# Side-chain changes in a minibinder against CheW

The surface this binder covers on CheW, a chemotaxis protein from Bacillota, is a largely hydrophobic patch of strands and loops. An exposed loop offers backbone groups for hydrogen bonding, while acidic residues and helical leucines make up another part of the site.

The target sequence: MRTATEREQYIECGIGDEKYGIPIQDIHEIIKMQEITRIPNVMPYVKGVINLRGKIVPVVSLRHIFRLSEEEYSKTTRIIVIHHQEDTVGIIVDRVNKVTTFSDIQPPPDRVGGVSGSFLVGIGLTGHDLVGILKLDQVLLHE

The starting minibinder, 79 residues long: RNLLEIKLEEVNKKFKVVLAKQKEVLETPEMLAEPDKREIVKAGVIVNDQFMNIFLRGGNLERAQETLKNAQELLAKIQ

Folding the sequences together gives this model.
Amino acid sequence: MRTATEREQYIECGIGDEKYGIPIQDIHEIIKMQEITRIPNVMPYVKGVINLRGKIVPVVSLRHIFRLSEEEYSKTTRIIVIHHQEDTVGIIVDRVNKVTTFSDIQPPPDRVGGVSGSFLVGIGLTGHDLVGILKLDQVLLHE
Amino acid sequence: RNLLEIKLEEVNKKFKVVLAKQKEVLETPEMLAEPDKREIVKAGVIVNDQFMNIFLRGGNLERAQETLKNAQELLAKIQ
């Protein structure tokens, strides 16, 4: 439940030319890329695991979930570790831009940049930017 | 309680059997002598268990069954 006096804050991140938002309350931490240990016999979008202070955390490719081409990691690549309900999962993104709020949230279209709108809660408006707000449950269900 | 919920519960019960078998497999002399391999098997079952629970909460039987199969196959590779 949210009070009427504050807008919800989001972390704005990027994949290719598209911008996505994740509610800051669902983010445990954001870390630089580190070596990911490959694990056999896991779902294809699971790149492997990292050891986060003694805990095994699976790391997934958002590009794979979105059915976009994979890219080599770069200096800006980040792992966003989310903690949502009982789940702790690392999500690979091309970059993390800033903390933002939205003046308005519109319903998601059927598709945004080749990505199904079913992965989105909505489209957040901030200044001249449009940001796809991720529906984390849908992203993790990969339907 | 409907048929889907019964089948999801059956997957959960079968996965608990996999978790119990994991303990036995990881304590074999072969696995104890290969600590890196042992840790990979442990991590693989942990990851499949986590996604199994996600799929059970989402009612996705097919995906939940896939995590069970993945974990079973992972343990079978050790034998």
């Amino acid at each position: 439940m949210r009070t009427a006096t504050e807008r919800e804050q989001y972390i704005e991140c990027g994949i290719g030319d598209e911008k996505y938002g994740i509610p800051i309350q669902d983010i445990h931490e954001i870390i630089k890329m580190q070596e990911i240990t490959r694990i056999p016999n896991v779902m294809p979008y699971v790149k492997g695991v990292i050891n986060l202070r003694g805990k095994i955390v699976p790391v997934v490719s958002l590009r794979h979930i979105f059915r976009l081409s994979e890219e080599e990691y770069s200096k800006t690549t980040r792992i966003i570790v989310i903690h949502h309900q009982e789940d702790t999962v690392g999500i690979i993104v091309d970059r993390v831009n800033k903390v933002t709020t939205f003046s308005d949230i519109q319903p998601p279209p059927d598709r945004v940049g080749g990505v199904s709108g079913s992965f989105l809660v909505g489209i957040g408006l901030t200044g001249h930017d449009l940001v796809g707000i991720l529906k984390l449950d849908q992203v993790l269900l990969h339907e | 309680r409907n048929l889907l919920e019964i089948k999801l519960e059956e997957v959960n019960k079968k996965f608990k059997v996999v978790l119990a078998k994991q303990k036995e497999v990881l304590e074999t002399p072969e696995m104890l002598a290969e600590p890196d391999k042992r840790e990979i098997v442990k991590a693989g079952v942990i990851v499949n268990d986590q996604f199994m629970n996600i799929f059970l909460r989402g009612g996705n039987l097919e995906r939940a069954q896939e995590t069970l199969k993945n974990a079973q196959e992972l343990l079978a590779k050790i034998q």

All structures and binding outcomes here were computed, and none was measured in the lab.

At the start, the binder's third helix laid Val47, Phe51, Ile54 and Phe55 across the patch, and its fourth helix met the target loop from Pro40 to Met43. Each variant was made from the best design so far, called the reference, and compared with it.

Variant 1. For Ile40→Trp, in the binder's third helix, predicted affinity was compromised. Tryptophan rested against target Pro40 just as isoleucine had. Elsewhere, binder Ala43 gained contact with target Ile56, while binder Lys77 lost its hydrogen bond to target Asn41. The bulky ring may have shifted how the binder sat against the loop. Ile40 stayed.

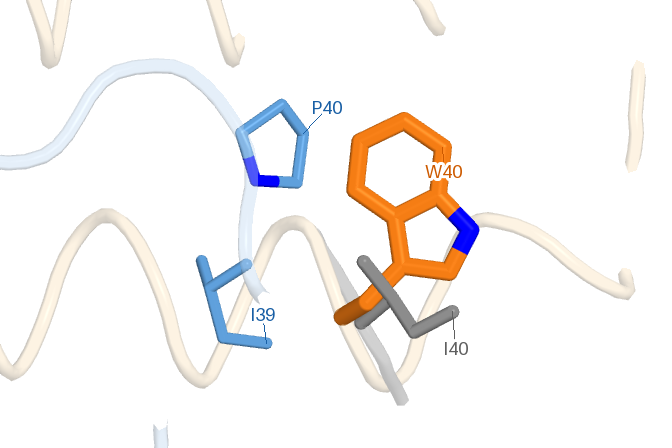
Binder Ile40→Trp, with the old side chain in gray, the new one in orange, and target Ile39 and Pro40 in blue. Throughout, dashed lines are the polar contacts of just the one model drawn; the text goes by what most predictions agree on, which may be fewer bonds.

Variant 2. With Gln50→Lys introduced in the third helix, modelled affinity held steady. Lysine kept glutamine's contact with target Pro58 but not its hydrogen bond to the backbone of target Thr88. New contacts, from binder Ile46 to target Ile56 and binder Arg57 to target Gln85, may have offset that loss. The reference was unchanged.

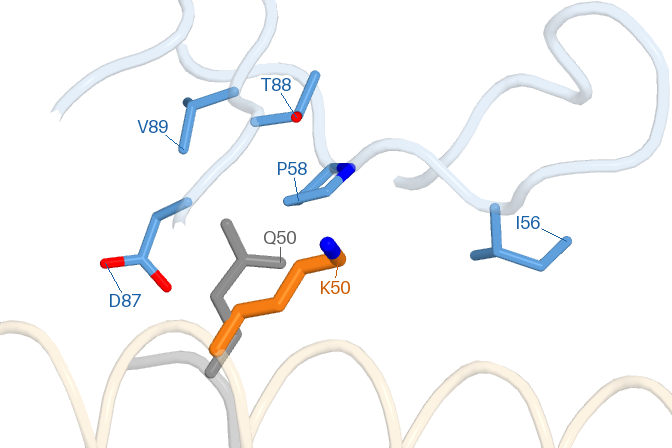
Binder Gln50→Lys with target Ile56, Pro58, Asp87, Thr88 and Val89.

Variant 3. Computed against the reference, Glu73→Tyr in the fourth helix was negative for binding. Glutamate had hydrogen-bonded to target Asn41, which tyrosine only grazed. Binder Pro29 and Met31 found new contacts, but binder Phe51 lost target Tyr45, binder Ile54 lost target Leu140, and binder Lys77 lost its bond to target Asn41. Such scattered effects suggest that the ring disturbed the overall fit, and the change was dropped.

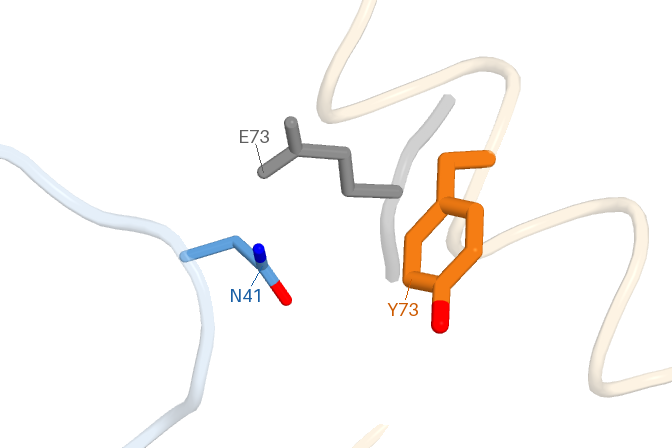
Binder Glu73→Tyr with target Asn41.

Variant 4. When it came to Ala43→Ile in the third helix, predicted binding stayed where it was. Alanine had only skimmed target Ile39, Val49 and Ile56, whereas isoleucine settled against Ile39 and Val49. The match was chemically sensible, and the contacts do not explain why it brought no gain. Ala43 was retained.

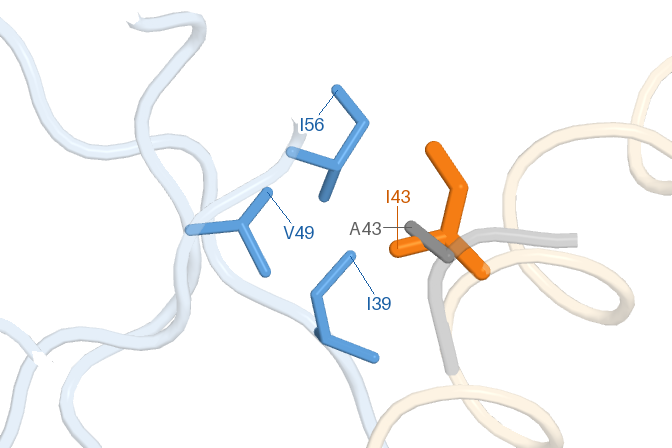
Binder Ala43→Ile with target Ile39, Val49 and Ile56.

Variant 5. Swapping in Ile40→Phe left the design a weaker predicted binder. Isoleucine's contact with target Pro40 disappeared, and the phenyl ring made only glancing contact with target Arg38 and Ile39. Both side chains are hydrophobic, so, as with tryptophan, size and shape were the likely problem. The reference kept isoleucine.

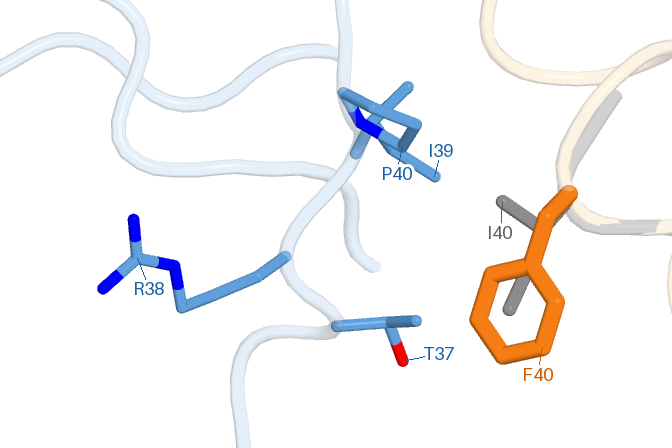
Binder Ile40→Phe with target Thr37, Arg38, Ile39 and Pro40.

Variant 6. Here Val47→Met, in the third helix, sharply lowered predicted binding. Valine had nestled against target Val42 and Pro58. Methionine reached these and also target Ile39, Val46 and Val49, but binder Gln50 lost its hydrogen bond to the backbone of target Thr88. The longer chain probably overfilled a snug space, in which case more contacts meant crowding. Valine stayed.

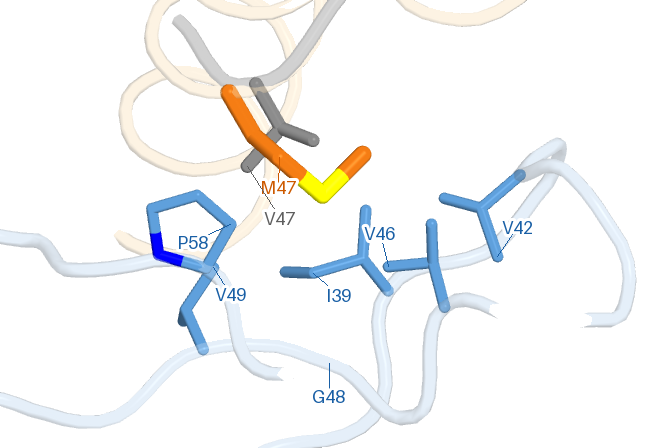
Binder Val47→Met with target Ile39, Val42, Val46, Gly48, Val49 and Pro58.

Variant 7. Predicted affinity for Ile40→Tyr came out compromised. Tyrosine lay against target Thr37 instead of Pro40, and binder Glu73 lost its hydrogen bond to target Asn41. Together with tryptophan and phenylalanine, this suggested that a compact aliphatic side chain suited the loop better than an aromatic ring. The change was set aside.

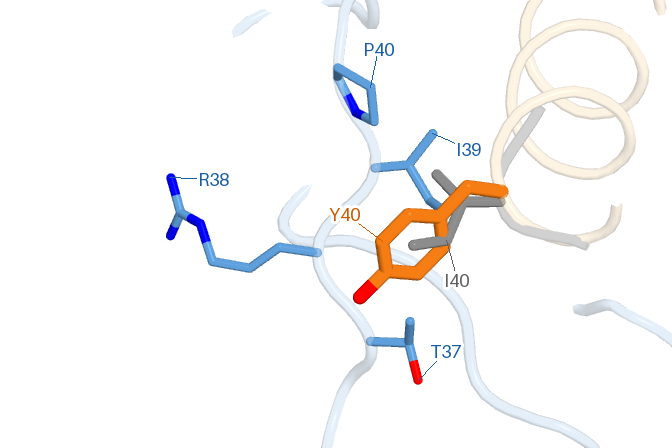
Binder Ile40→Tyr with the target stretch from Thr37 to Pro40.

Variant 8. With Val47→Tyr introduced, computed affinity fell steeply. Valine had fitted against target Val42 and Pro58, but the variant could not be placed reliably on the target, so its contacts cannot be interpreted. The outcome agreed with the idea, raised by methionine, that this position had little spare room. Val47 remained.

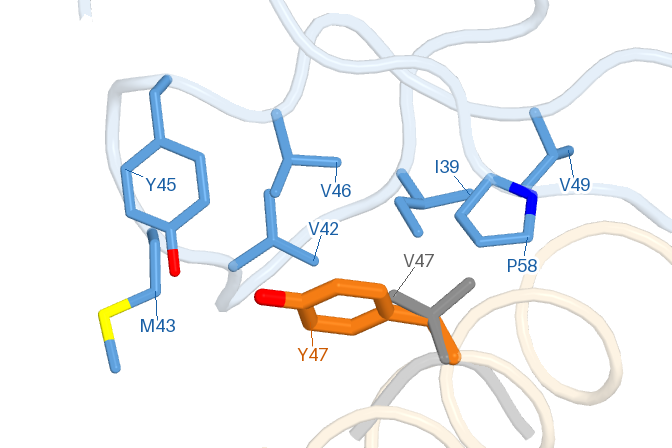
Binder Val47→Tyr with target residues including Ile39, Val42, Val46 and Pro58.

Variant 9. Set against the reference, Ile54→Met in the third helix was computed to be positive for binding. Methionine kept isoleucine's contacts with target Asp87 and Leu140 and also reached Leu141. Its flexible, unbranched chain may have followed this surface more easily. The gain came even though binder Glu73 lost its hydrogen bond to target Asn41, and this variant became the reference.

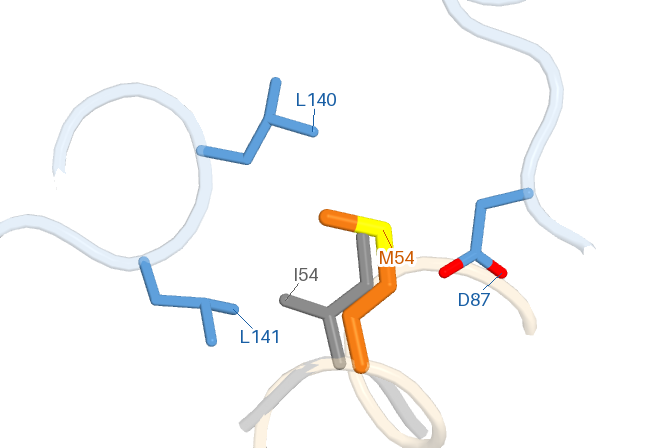
Binder Ile54→Met with target Asp87, Leu140 and Leu141.

Variant 10. As for Gly44→Ser in the third helix, predicted binding got better. Glycine had scarcely reached target Ile39. Serine sat against target Pro40 and hydrogen-bonded to its backbone, while binder Val47 gained contact with target Ile39. A small hydroxyl group seems well suited to this exposed backbone, and replacing glycine may also have steadied the helix. Ser44 joined Met54 in the reference.

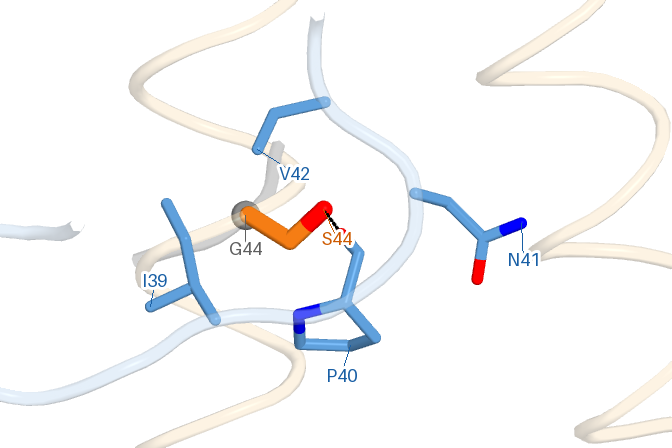
Binder Gly44→Ser with target Ile39, Pro40, Asn41 and Val42.

Variant 11. Swapping in Asn60→His, in the loop between the third and fourth helices, left an about equally good predicted binder. Histidine preserved the hydrogen bond to the backbone of target Leu141, leaned on target Leu141 and Glu143, and hydrogen-bonded to the latter. Binder Arg63 also gained a hydrogen bond to target His142. Polar contacts at the target's chain end may compete with water and add little. Asn60 was kept.

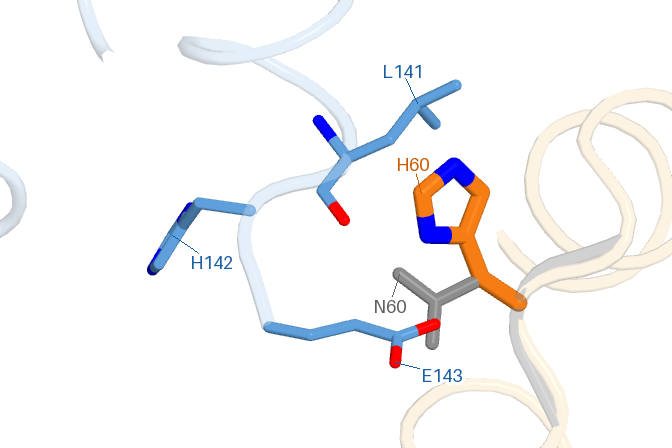
Binder Asn60→His with target Leu141, His142 and Glu143.

Variant 12. Here Leu74→Pro, in the fourth helix, lowered modelled binding. Leucine had covered target Pro40 and Asn41, while proline only brushed Asn41. Binder Lys77 lost its hydrogen bond to that residue, although binder Glu73 and Ile78 made new contacts with the same loop. Proline tends to distort helices, which probably compounded the loss of leucine's hydrophobic surface. The change was not carried forward.

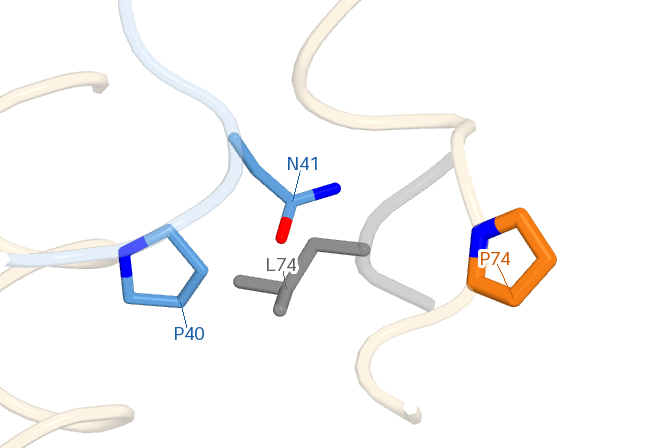
Binder Leu74→Pro with target Pro40 and Asn41.

Variant 13. For Ile40→Tyr, now in the reference carrying Ser44 and Met54, expected affinity was compromised. Isoleucine touched both target Ile39 and Pro40 in this setting, and tyrosine retained only Pro40. The ring had different neighbours than in variant 7 but the same outcome, supporting a preference for isoleucine's shape. Ile40 stayed again.

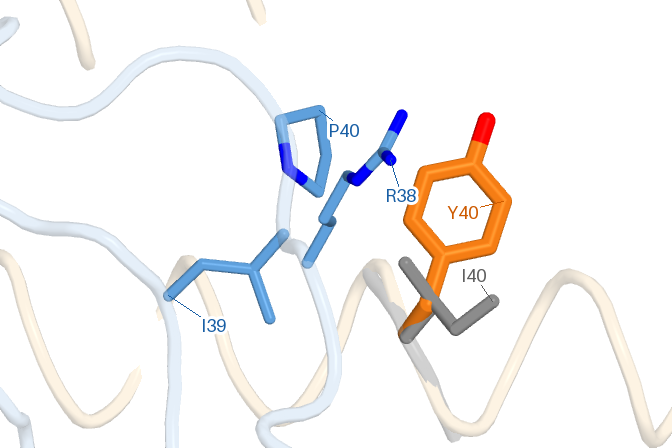
Binder Ile40→Tyr with target Arg38, Ile39 and Pro40.

Variant 14. With Ala64→Val introduced in the fourth helix, predicted affinity held steady. Neither side chain made lasting contact with the target, so the extra hydrophobic bulk apparently had nothing on CheW to engage. The reference remained as it was.

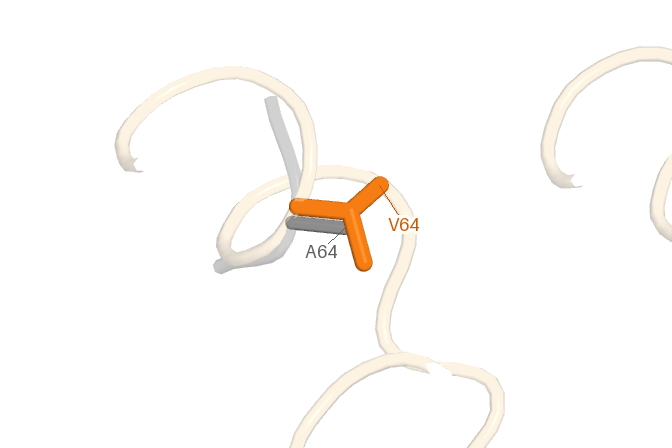
Binder Ala64→Val, with no target residue close enough to be drawn.

Variant 15. Computed against the reference, Ala43→Tyr was flat for binding. Alanine touched target Val49, and tyrosine extended this to target Thr37, Ile39 and Ile56. Binder Arg63 also picked up target Met43. As with isoleucine, there seemed to be room for a larger side chain but no reward for filling it. Alanine was kept.

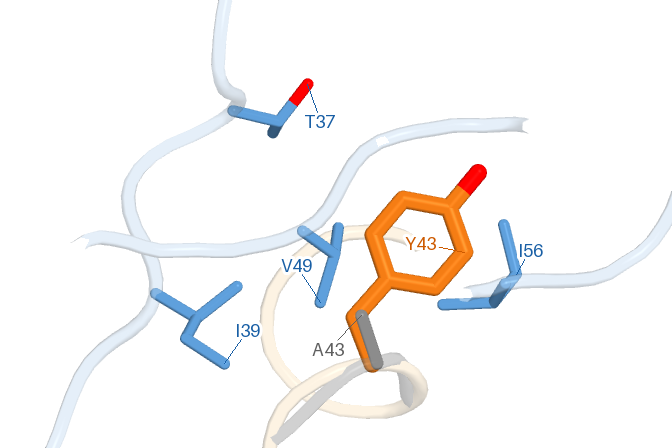
Binder Ala43→Tyr with target Thr37, Ile39, Val49 and Ile56.

Variant 16. When it came to Glu39→Lys in the third helix, modelled binding stayed about level. Neither residue engaged the target consistently, which may be why reversing the charge mattered little. Binder Arg57 lost its salt bridge to target Glu86 without evident cost. The change was not adopted.

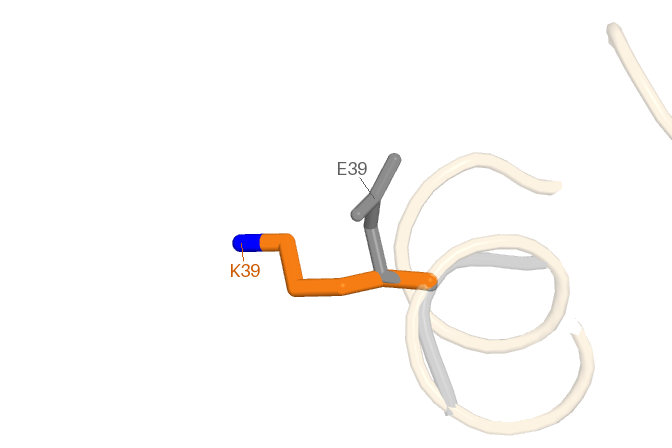
Binder Glu39→Lys, with no target residue near enough to show.

Variant 17. Swapping in Ser44→Tyr left the design a far weaker predicted binder. Tyrosine spread over target Pro40, Asn41 and Val42 but gave up serine's hydrogen bond to the Pro40 backbone. Binder Asn48 also lost its bond to the backbone of target Asn41, and binder Phe51 parted from target Tyr45. Despite new contacts from binder Ile46 and Asn70, the ring probably acted as a wedge where glycine and serine had fitted. Ser44 stayed.

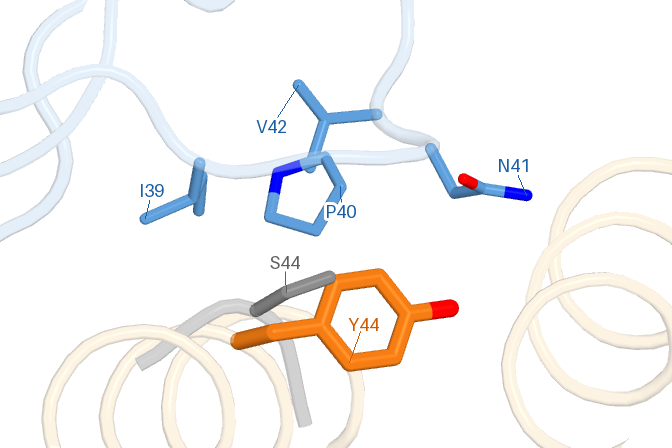
Binder Ser44→Tyr with target Ile39, Pro40, Asn41 and Val42.

Variant 18. Here Glu73→Asp kept predicted binding steady. In this reference, glutamate was only marginally in touch with target Asn41, and so was aspartate. The shorter side chain preserved the charge and presumably avoided the disturbance seen with tyrosine. The reference was unchanged.

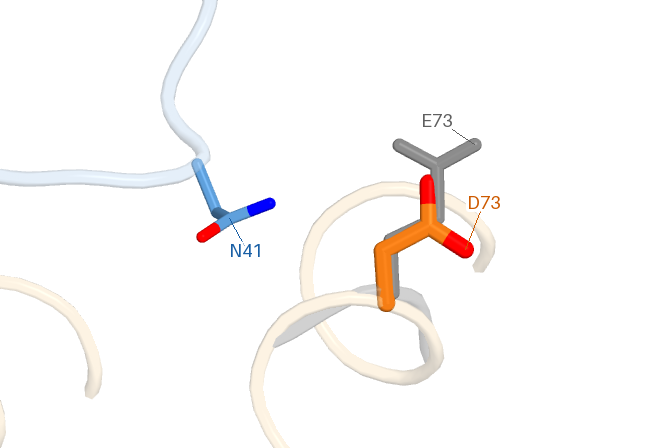
Binder Glu73→Asp with target Asn41.

The best design overall carried Ile54→Met and Gly44→Ser. It was predicted to bind far better than the start, and its interface was modelled with confidence.

Its sequence: RNLLEIKLEEVNKKFKVVLAKQKEVLETPEMLAEPDKREIVKASVIVNDQFMNMFLRGGNLERAQETLKNAQELLAKIQ

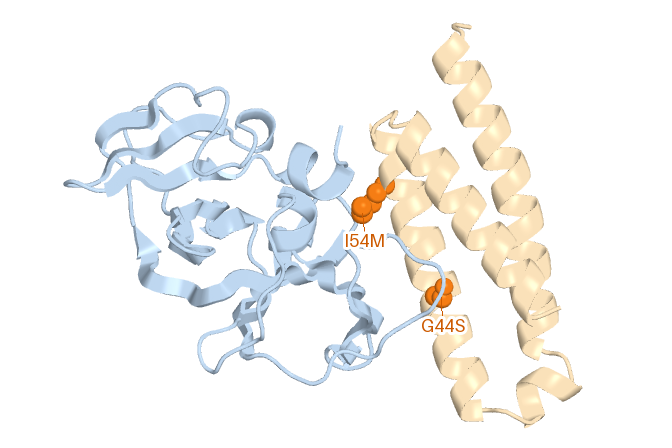
The final complex, with the target in pale blue, the binder in pale orange, and the changed side chains, Ser44 and Met54, as orange spheres.

The predictions favored a binder whose third helix fitted CheW's hydrophobic patch closely without crowding it. That meant a small hydrogen-bonding serine at binder position 44 for the backbone of target Pro40, a compact valine at 47 against target Ile39 and Pro58, and a flexible methionine at 54 beside target Asp87. Isoleucine at binder position 40 and leucine at 74 supplied aliphatic cover for target Pro40.

Other binder residues contributed to the modelled interface but were never varied. Phe51 met target Tyr45, Val46 and Pro58, Phe55 met target Leu141, Asn48 and Lys77 hydrogen-bonded to target Asn41, and Arg57 paired with target Glu86 and Asp87.

Extra contacts from binder positions 43 and 60 brought no predicted benefit. The predictions disfavored aromatic rings at 40, tyrosine at 73 and proline at 74, and most strongly of all, bulky side chains at 44 and 47.